Engineer: The target is an SRPBCC domain-containing protein from Actinomycetes: MTIVHDDHPTPDGPTPASTRHVTRVAAPTERVFWAFVNLDLVKPKDHNLLEVPIEETVVEPRPGGAILDRGTDGSTCHWGTVETFEPPHRFAFRWHIGPDWQVSADPGRSSLVDVRFEPEGDGTLVTLTHLELDRHGEDWEDLRRSVDTDNGWPLYLARLEAAATADGDA

The starting design is an 81-residue minibinder: MSYIEEKVEYLLENFDEFSHRRLKTQIEFLAVAIENALEREPSEAAEELLRFLREFLERYDSEEQEEIRAEFRERLEEYAR

Folding the sequences together gives this model.
């Protein structure tokens, strides 16, 4: 019997409320950590809930800190909240964007993105786990599917690798 | 070059492009990085920079931001020398 589904979920069980992505970045751990938290380098500008282009993405580097996009007209989208900020090994944040691609005002309708950075040889092993996706309520499976596509977390991790290994860049 | 030195260069190279909020968070990133480094190895230069960054952060929301940015840039340039 051939398993129709791929690498992660069980073929016949309930959809897991989490997803996990692992990549190795050929750079020292401190450089990789700070490249990730500097989300202007990692988050694609077309991943945008504002009515105008994103001018900057801001991360306030402490528990409870805001993660927000600021638009060219001064509007803001507060799409994340820092939960853990432990450089250079761990950055975790609440994800407030639901399956309808809107930010929920209900803090209970949020999931957890937990990113870990561990030295591995002369590089860094990055493990991104997006947990508690079912807390978004109805259609949470659609959100899980979306962040697993090549336009989701894999794109963020590819951009991280580019940012962390580029010559002369911060 | 240490991460601290790389970050100071990054701040100087992009200084005029950062909004007030982004500059503040980049300074906070640097302060956290220095605190971690000092836990591993004492450094008089790093302690002095950290004291300056903390002073800047205390003033930033309460004073004329363009004047504070100019003062901060000058102090960062002195450190990078």
């Amino acid at each position: 019997m051939t398993i129709v589904h791929d690498d992660h979920p069980t073929p016949d069980g309930p959809t897991p409320a989490s997803t996990r992505h692992v990549t190795r970045v050929a750079a020292p751990t401190e450089r990789v950590f700070w490249a990730f938290v500097n989300l202007d380098l990692v988050k694609p500008k077309d991943h945008n809930l504002l009515e105008v282009p994103i001018e900057e993405t801001v991360v306030e580097p402490r528990p409870g800190g805001a993660i927000l996009d600021r638009g060219t007209d001064g509007s803001t989208c507060h799409w994340g909240t820092v939960e853990t900020f432990e450089p250079p090994h761990r950055f975790a944040f609440r994800w407030h964007i639901g399956p309808d691609w809107q930010v929920s005002a209900d803090p209970g309708r949020s999931s957890l993105v937990d990113v870990r950075f561990e030295p591995e040889g002369d590089g860094t092993l990055v493990t991104l786990t997006h947990l508690e996706l079912d807390r978004h309520g109805e259609d949470w499976e659609d959100l899980r599917r979306s962040v697993d596509t090549d336009n989701g977390w894999p794109l963020y991790l590819a951009r991280l690798e580019a940012a962390a290994t580029a010559d002369g860049d911060a | 070059m240490s991460y601290i030195e790389e970050k100071v260069e990054y701040l100087l190279e992009n200084f005029d492009e950062f909004s007030h909020r982004r500059l503040k968070t980049q300074i906070e990133f640097l302060a956290v990085a220095i605190e971690n480094a000092l836990e591993r190895e004492p450094s008089e230069a790093a302690e002095e920079l950290l004291r300056f960054l903390r002073e800047f952060l205390e003033r930033y929301d309460s004073e004329e931001q363009e004047e504070i940015r100019a003062e901060f840039r000058e102090r960062l340039e002195e450190y990078a020398r």

How does it sit?

Analyst: All structures and binding changes here are computed, with no measurement to confirm them. The binder's second helix lays F29, V32 and A33 against target W34, and T25 along target V58 to E60. Binder R21, R22 and E28 form salt bridges with target E60, D40 and R62 respectively, while N36 hydrogen-bonds to the backbone of target P87. From the first helix, Y3 rests on target E30 and W34, and E6 pairs with target R31.

Engineer: What does the first step, F29W, do?

Analyst: It is predicted to bind more tightly and becomes the current lead. Tryptophan keeps phenylalanine's contacts with target W34, V37 and P61, adds N38, and hydrogen-bonds to the V59 backbone. Its larger ring and NH donor plausibly explain the gain, though other contacts shift, including binder R21 switching from target E60 to E56.

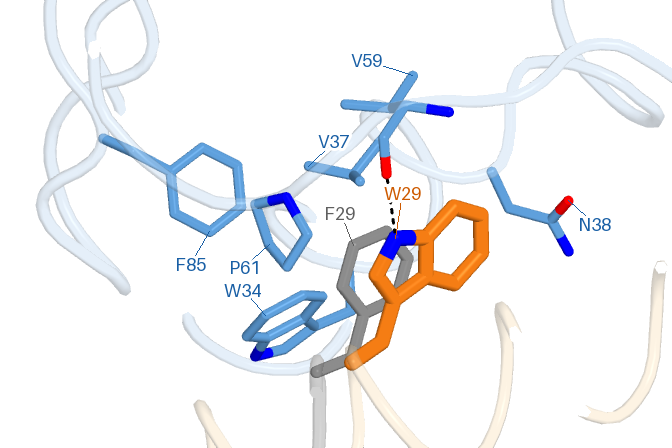
F29W, with the old side chain gray, the new one orange, and target residues including W34, V59 and P61 blue. Throughout, dashed lines are the polar contacts of just the one model drawn; the discussion ignores those that don't recur across predictions.

Engineer: And M1R+T25Q?

Analyst: Predicted binding is much tighter, so both replacements carry forward. Threonine only grazes target V58 and V59, whereas the longer glutamine lies against V58 and hydrogen-bonds to the V59 backbone. Binder position 1 has no lasting contact either way, but neither replacement is tested alone.

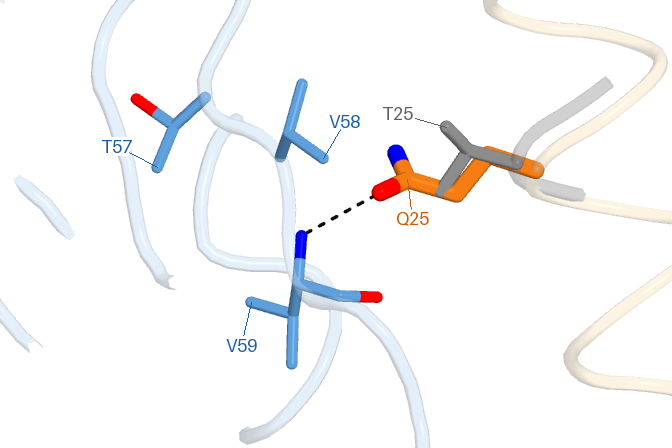
T25Q beside target T57, V58 and V59.

Engineer: What about E28S+N36L?

Analyst: That pair is predicted to bind much more weakly and is dropped. In the current lead, these second-helix residues rest on target P61 and P87 respectively. The variant has no reliable placement, so its contacts cannot explain the loss.

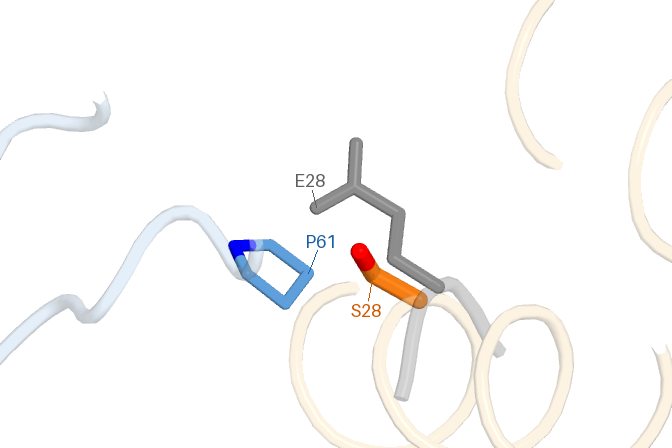
E28S beside target P61.

Engineer: How does Y3R+N36D fare?

Analyst: Much weaker binding is predicted, so the current lead stays. Binder Y3 lies across target E30, R31 and W34, and N36 meets target P87. The new charges might be repelled by target R31 and E86, but without a dependable pose that is conjecture.

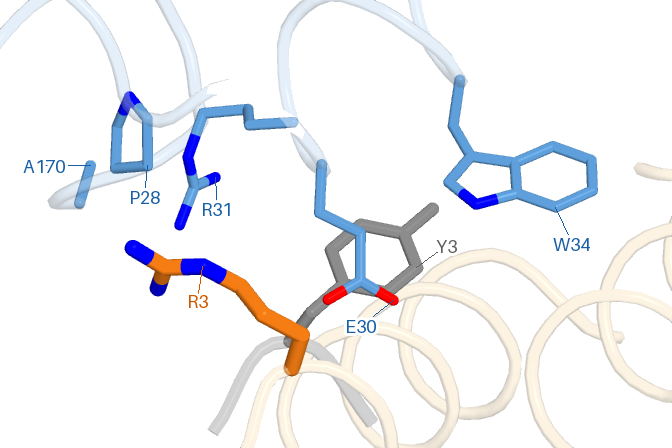
Y3R near target E30, R31 and W34.

Engineer: What comes of Y10L+E28D?

Analyst: Predicted binding is about unchanged, and neither is kept. On the first helix, leucine settles against target G168, which tyrosine only brushes. Aspartate retains the contact with target P61 and adds a salt bridge to R62, yet these additions bring no evident benefit.

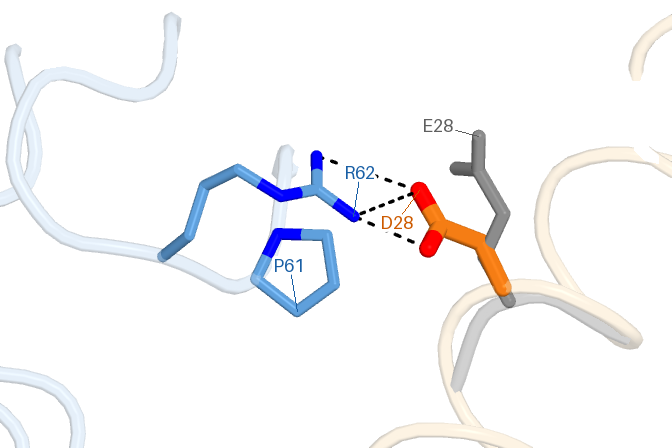
E28D with target P61 and R62.

Engineer: And V32I?

Analyst: It is predicted to bind more weakly, so valine stays. Valine nestles among target W34, P61, F85 and P87. Isoleucine loses P87, and binder W29 loses its bond to target V59, although binder N36 gains one to the target P87 backbone. The extra carbon may disturb a close fit.

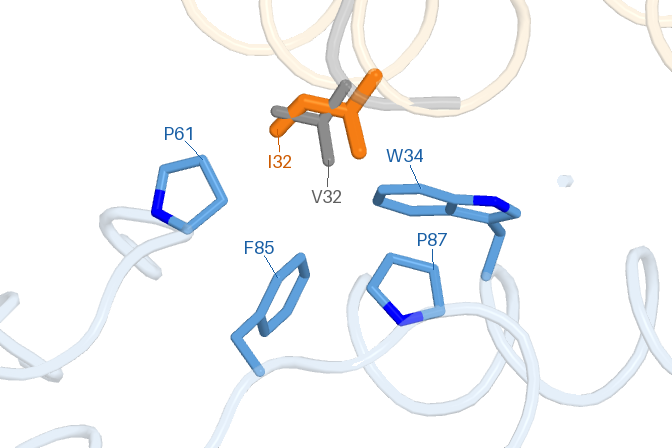
V32I among target W34, P61, F85 and P87.

Engineer: What does Y3Q give?

Analyst: This variant is predicted to bind much more weakly and is set aside. Its position on the target is uncertain, but glutamine presumably cannot replace the broad ring that tyrosine spreads over target E30, R31 and W34.

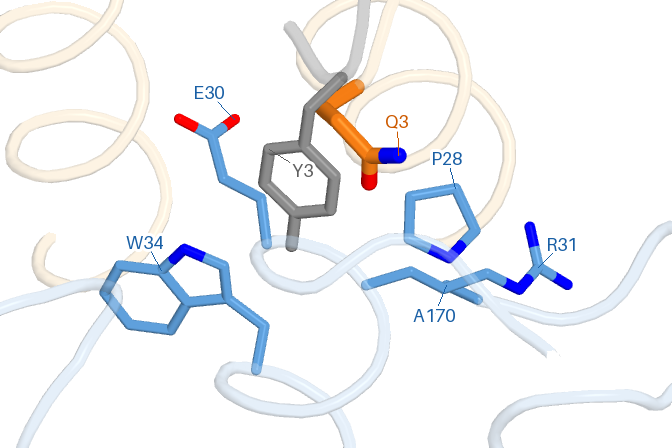
Y3Q near target E30, R31 and W34.

Engineer: How about W29R?

Analyst: The prediction is far weaker binding, so tryptophan remains. No trustworthy pose emerges for arginine. A flexible, charged chain probably suits the nonpolar surface of target W34, V37 and P61 poorly, whereas tryptophan covers it while bonding to V59.

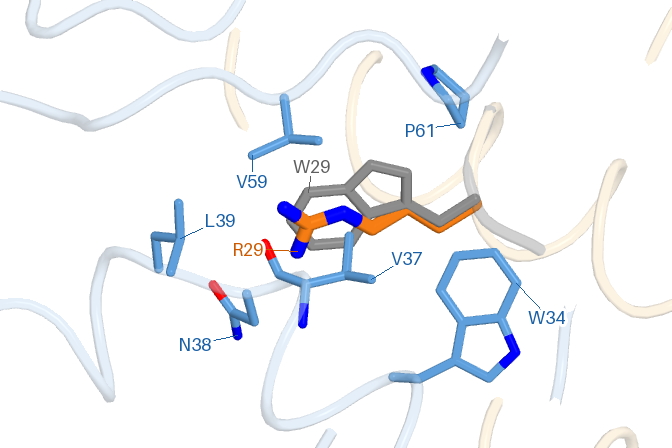
W29R, overlaid on the earlier design's pose, with target W34, V37, V59 and P61.

Engineer: And V32T?

Analyst: It is predicted to bind much more weakly and is discarded. Threonine keeps target W34 and F85 but loses P61 and P87. It is about valine's size, so its hydroxyl is the likely problem in this hydrophobic spot. Taken with isoleucine, this suggests both shape and polarity matter.

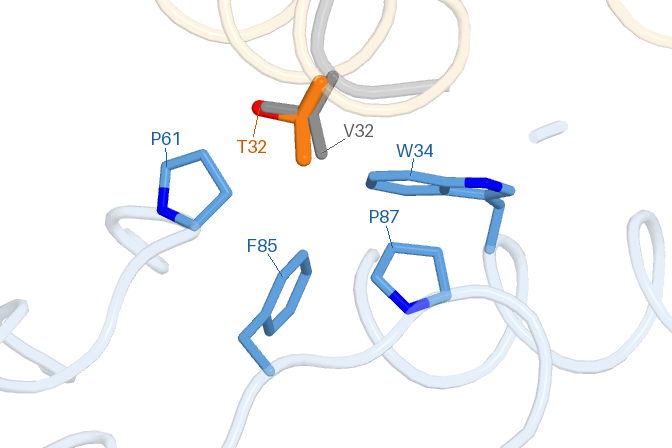
V32T among target W34, P61, F85 and P87.

Engineer: What happens with R21Y?

Analyst: Binding is predicted to stay much the same, and arginine is retained. It pairs with target E56 but also sits against the like-charged R70. Tyrosine touches only R70, so losing an attraction and a repulsion together may roughly cancel.

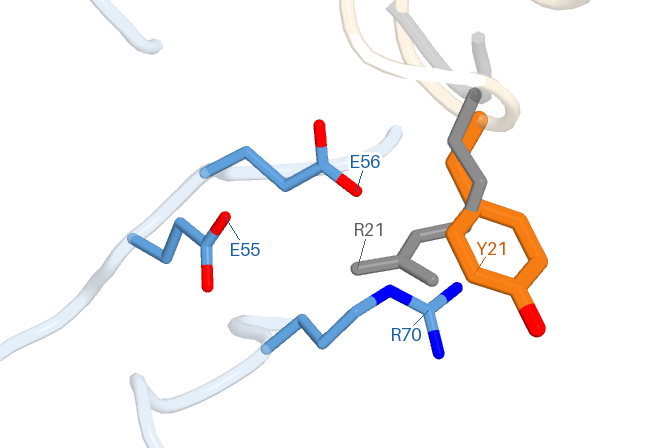
R21Y with target E55, E56 and R70.

Engineer: And R21K+E28Q?

Analyst: Together they are predicted to bind far more weakly, leaving the current lead in place. Lysine preserves the positive charge that pairs with target E56, while glutamine neutralizes the residue on target P61. The variant cannot be placed with confidence, and the cause stays unresolved.

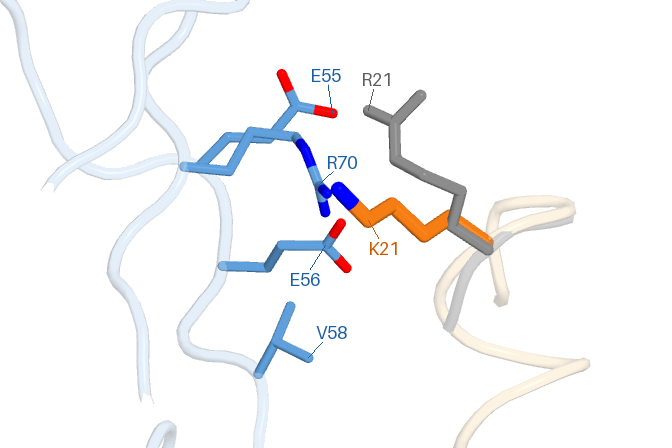
R21K, overlaid on the earlier design's pose, near target E55, E56 and R70.

Engineer: What of Y10T+Q26V?

Analyst: Predicted binding is much weaker, and the pair is dropped. The original residues only skim target G168 and N38 respectively, and the variant lacks a reliable pose, so contacts do not explain it. Both newcomers are beta-branched, which might unsettle their helices.

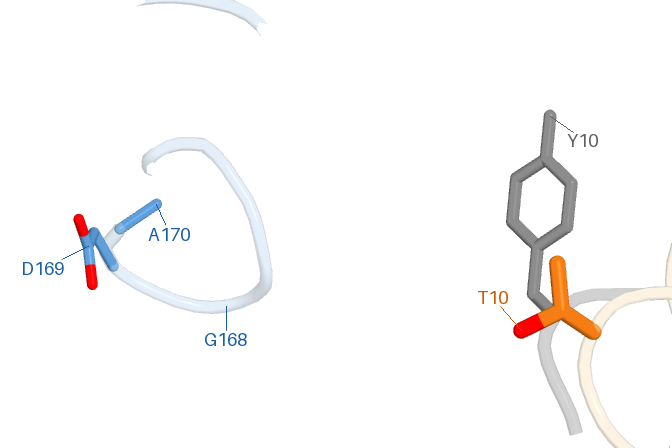
Y10T near target G168, D169 and A170.

Engineer: How does Y3F+Q25L compare?

Analyst: It is predicted to bind about as tightly and is not adopted. Phenylalanine keeps tyrosine's contacts with target E30, R31 and W34, suggesting the hydroxyl is dispensable. Leucine stays on target V58 but loses the V59 hydrogen bond. Binder R22 may compensate through new bonds to target E56 and the T57 backbone.

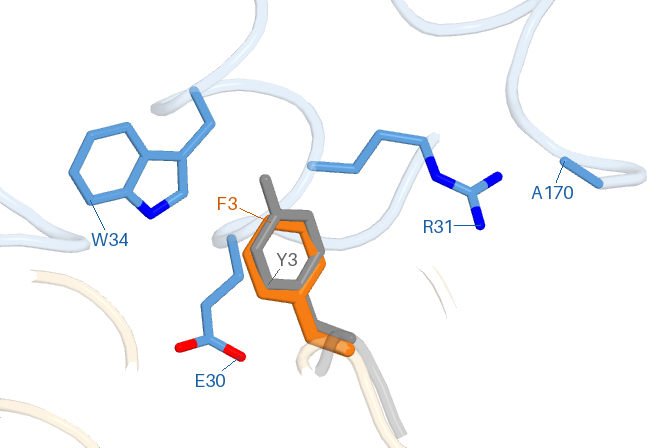
Y3F with target E30, R31 and W34.

Engineer: And E17R+N36R?

Analyst: This step is predicted to bind more tightly and becomes the current lead. Where asparagine simply touches target P87, R36 lies along E86 and P87 and hydrogen-bonds to the P87 backbone. Binder position 17, on the first helix, makes no persistent contact before or after. Both replacements add positive charge, which may suit this acidic target, so the credit cannot be divided.

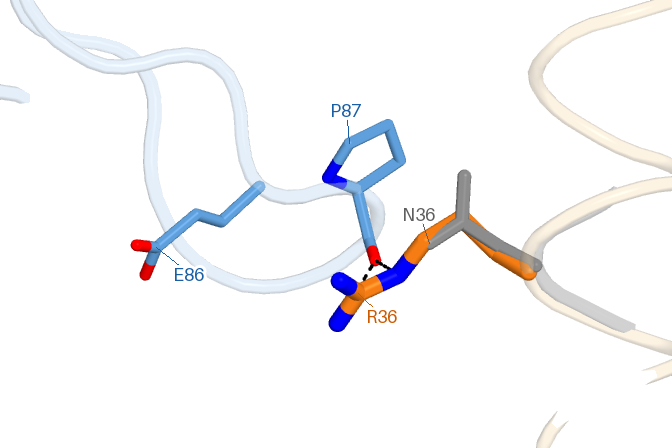
N36R beside target E86 and P87.

Engineer: What does Y3I+E28Q do?

Analyst: It is predicted to bind much more weakly, so neither carries forward. Isoleucine keeps target E30 and W34 but loses R31. Glutamine settles on target P61, where glutamate only grazes P61 and R62. Binder R21 also loses its salt bridges to target E55 and E56, despite gains elsewhere. The missing ring, the missing charge or both could be responsible.

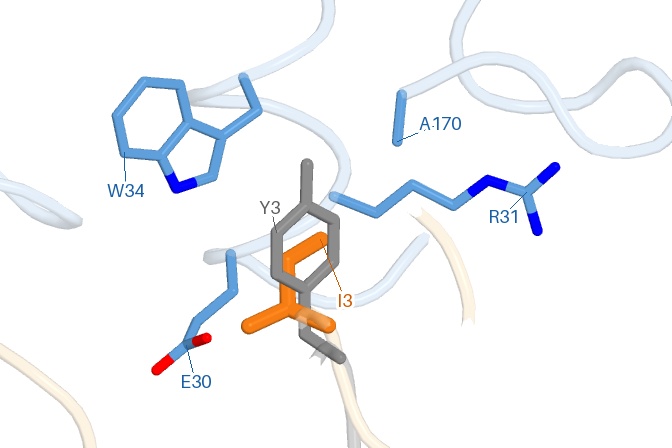
Y3I near target E30, R31 and W34.

Engineer: And Y10F+R22F?

Analyst: Far weaker binding is predicted, and the current lead stands. There, binder Y10 rests on target G168 and D169, and R22 pairs with target D40. Phenylalanine cannot form that salt bridge, a possible cause, but the variant's pose is uncertain and neither replacement is isolated.

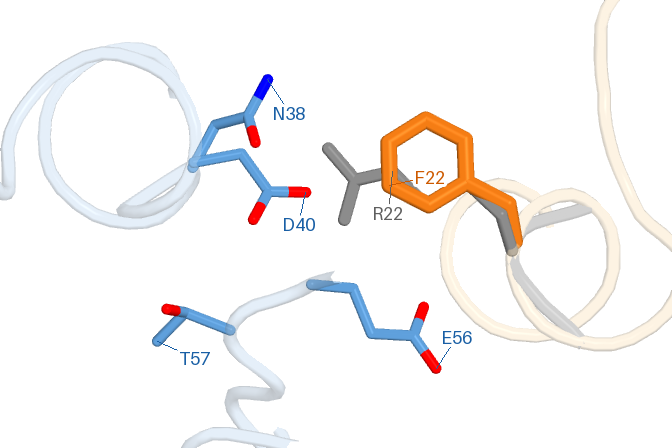
R22F, overlaid on the earlier design's pose, near target N38, D40, E56 and T57.

Engineer: Which design is best overall?

Analyst: The one carrying M1R+E17R+T25Q+F29W+N36R, predicted to bind much more tightly than the start, with a confidently modelled interface: RSYIEEKVEYLLENFDRFSHRRLKQQIEWLAVAIERALEREPSEAAEELLRFLREFLERYDSEEQEEIRAEFRERLEEYAR

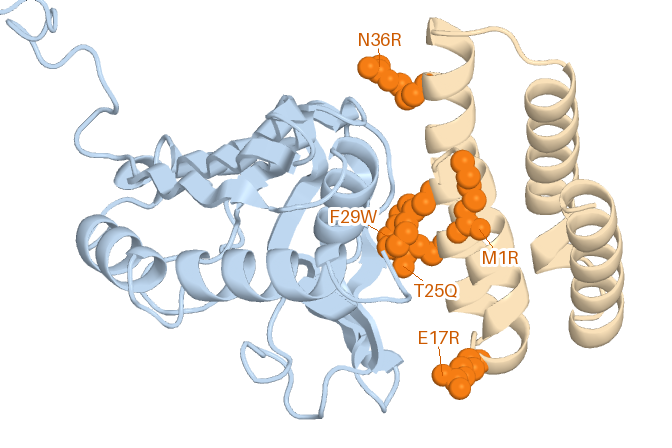
The final complex, with the target pale blue, the binder pale orange and side chains that differ from the start as orange spheres.

Engineer: So what does this target want from a binder?

Analyst: The predictions favor surrounding target W34 with an aromatic ring at binder position 3, tryptophan at 29 and a compact, nonpolar valine at 32. They also favor hydrogen bonds to exposed target backbone, from binder W29 and Q25 to V59, and from binder R36 to P87, though the evidence for Q25 and R36 comes from paired replacements.

Binder position 21 tolerates tyrosine. Keeping arginine at 22 and an acidic residue at 28 looks prudent, again on paired evidence. The predictions argue most clearly against losing the ring at 3, putting arginine at 29, and adding bulk or polarity at 32.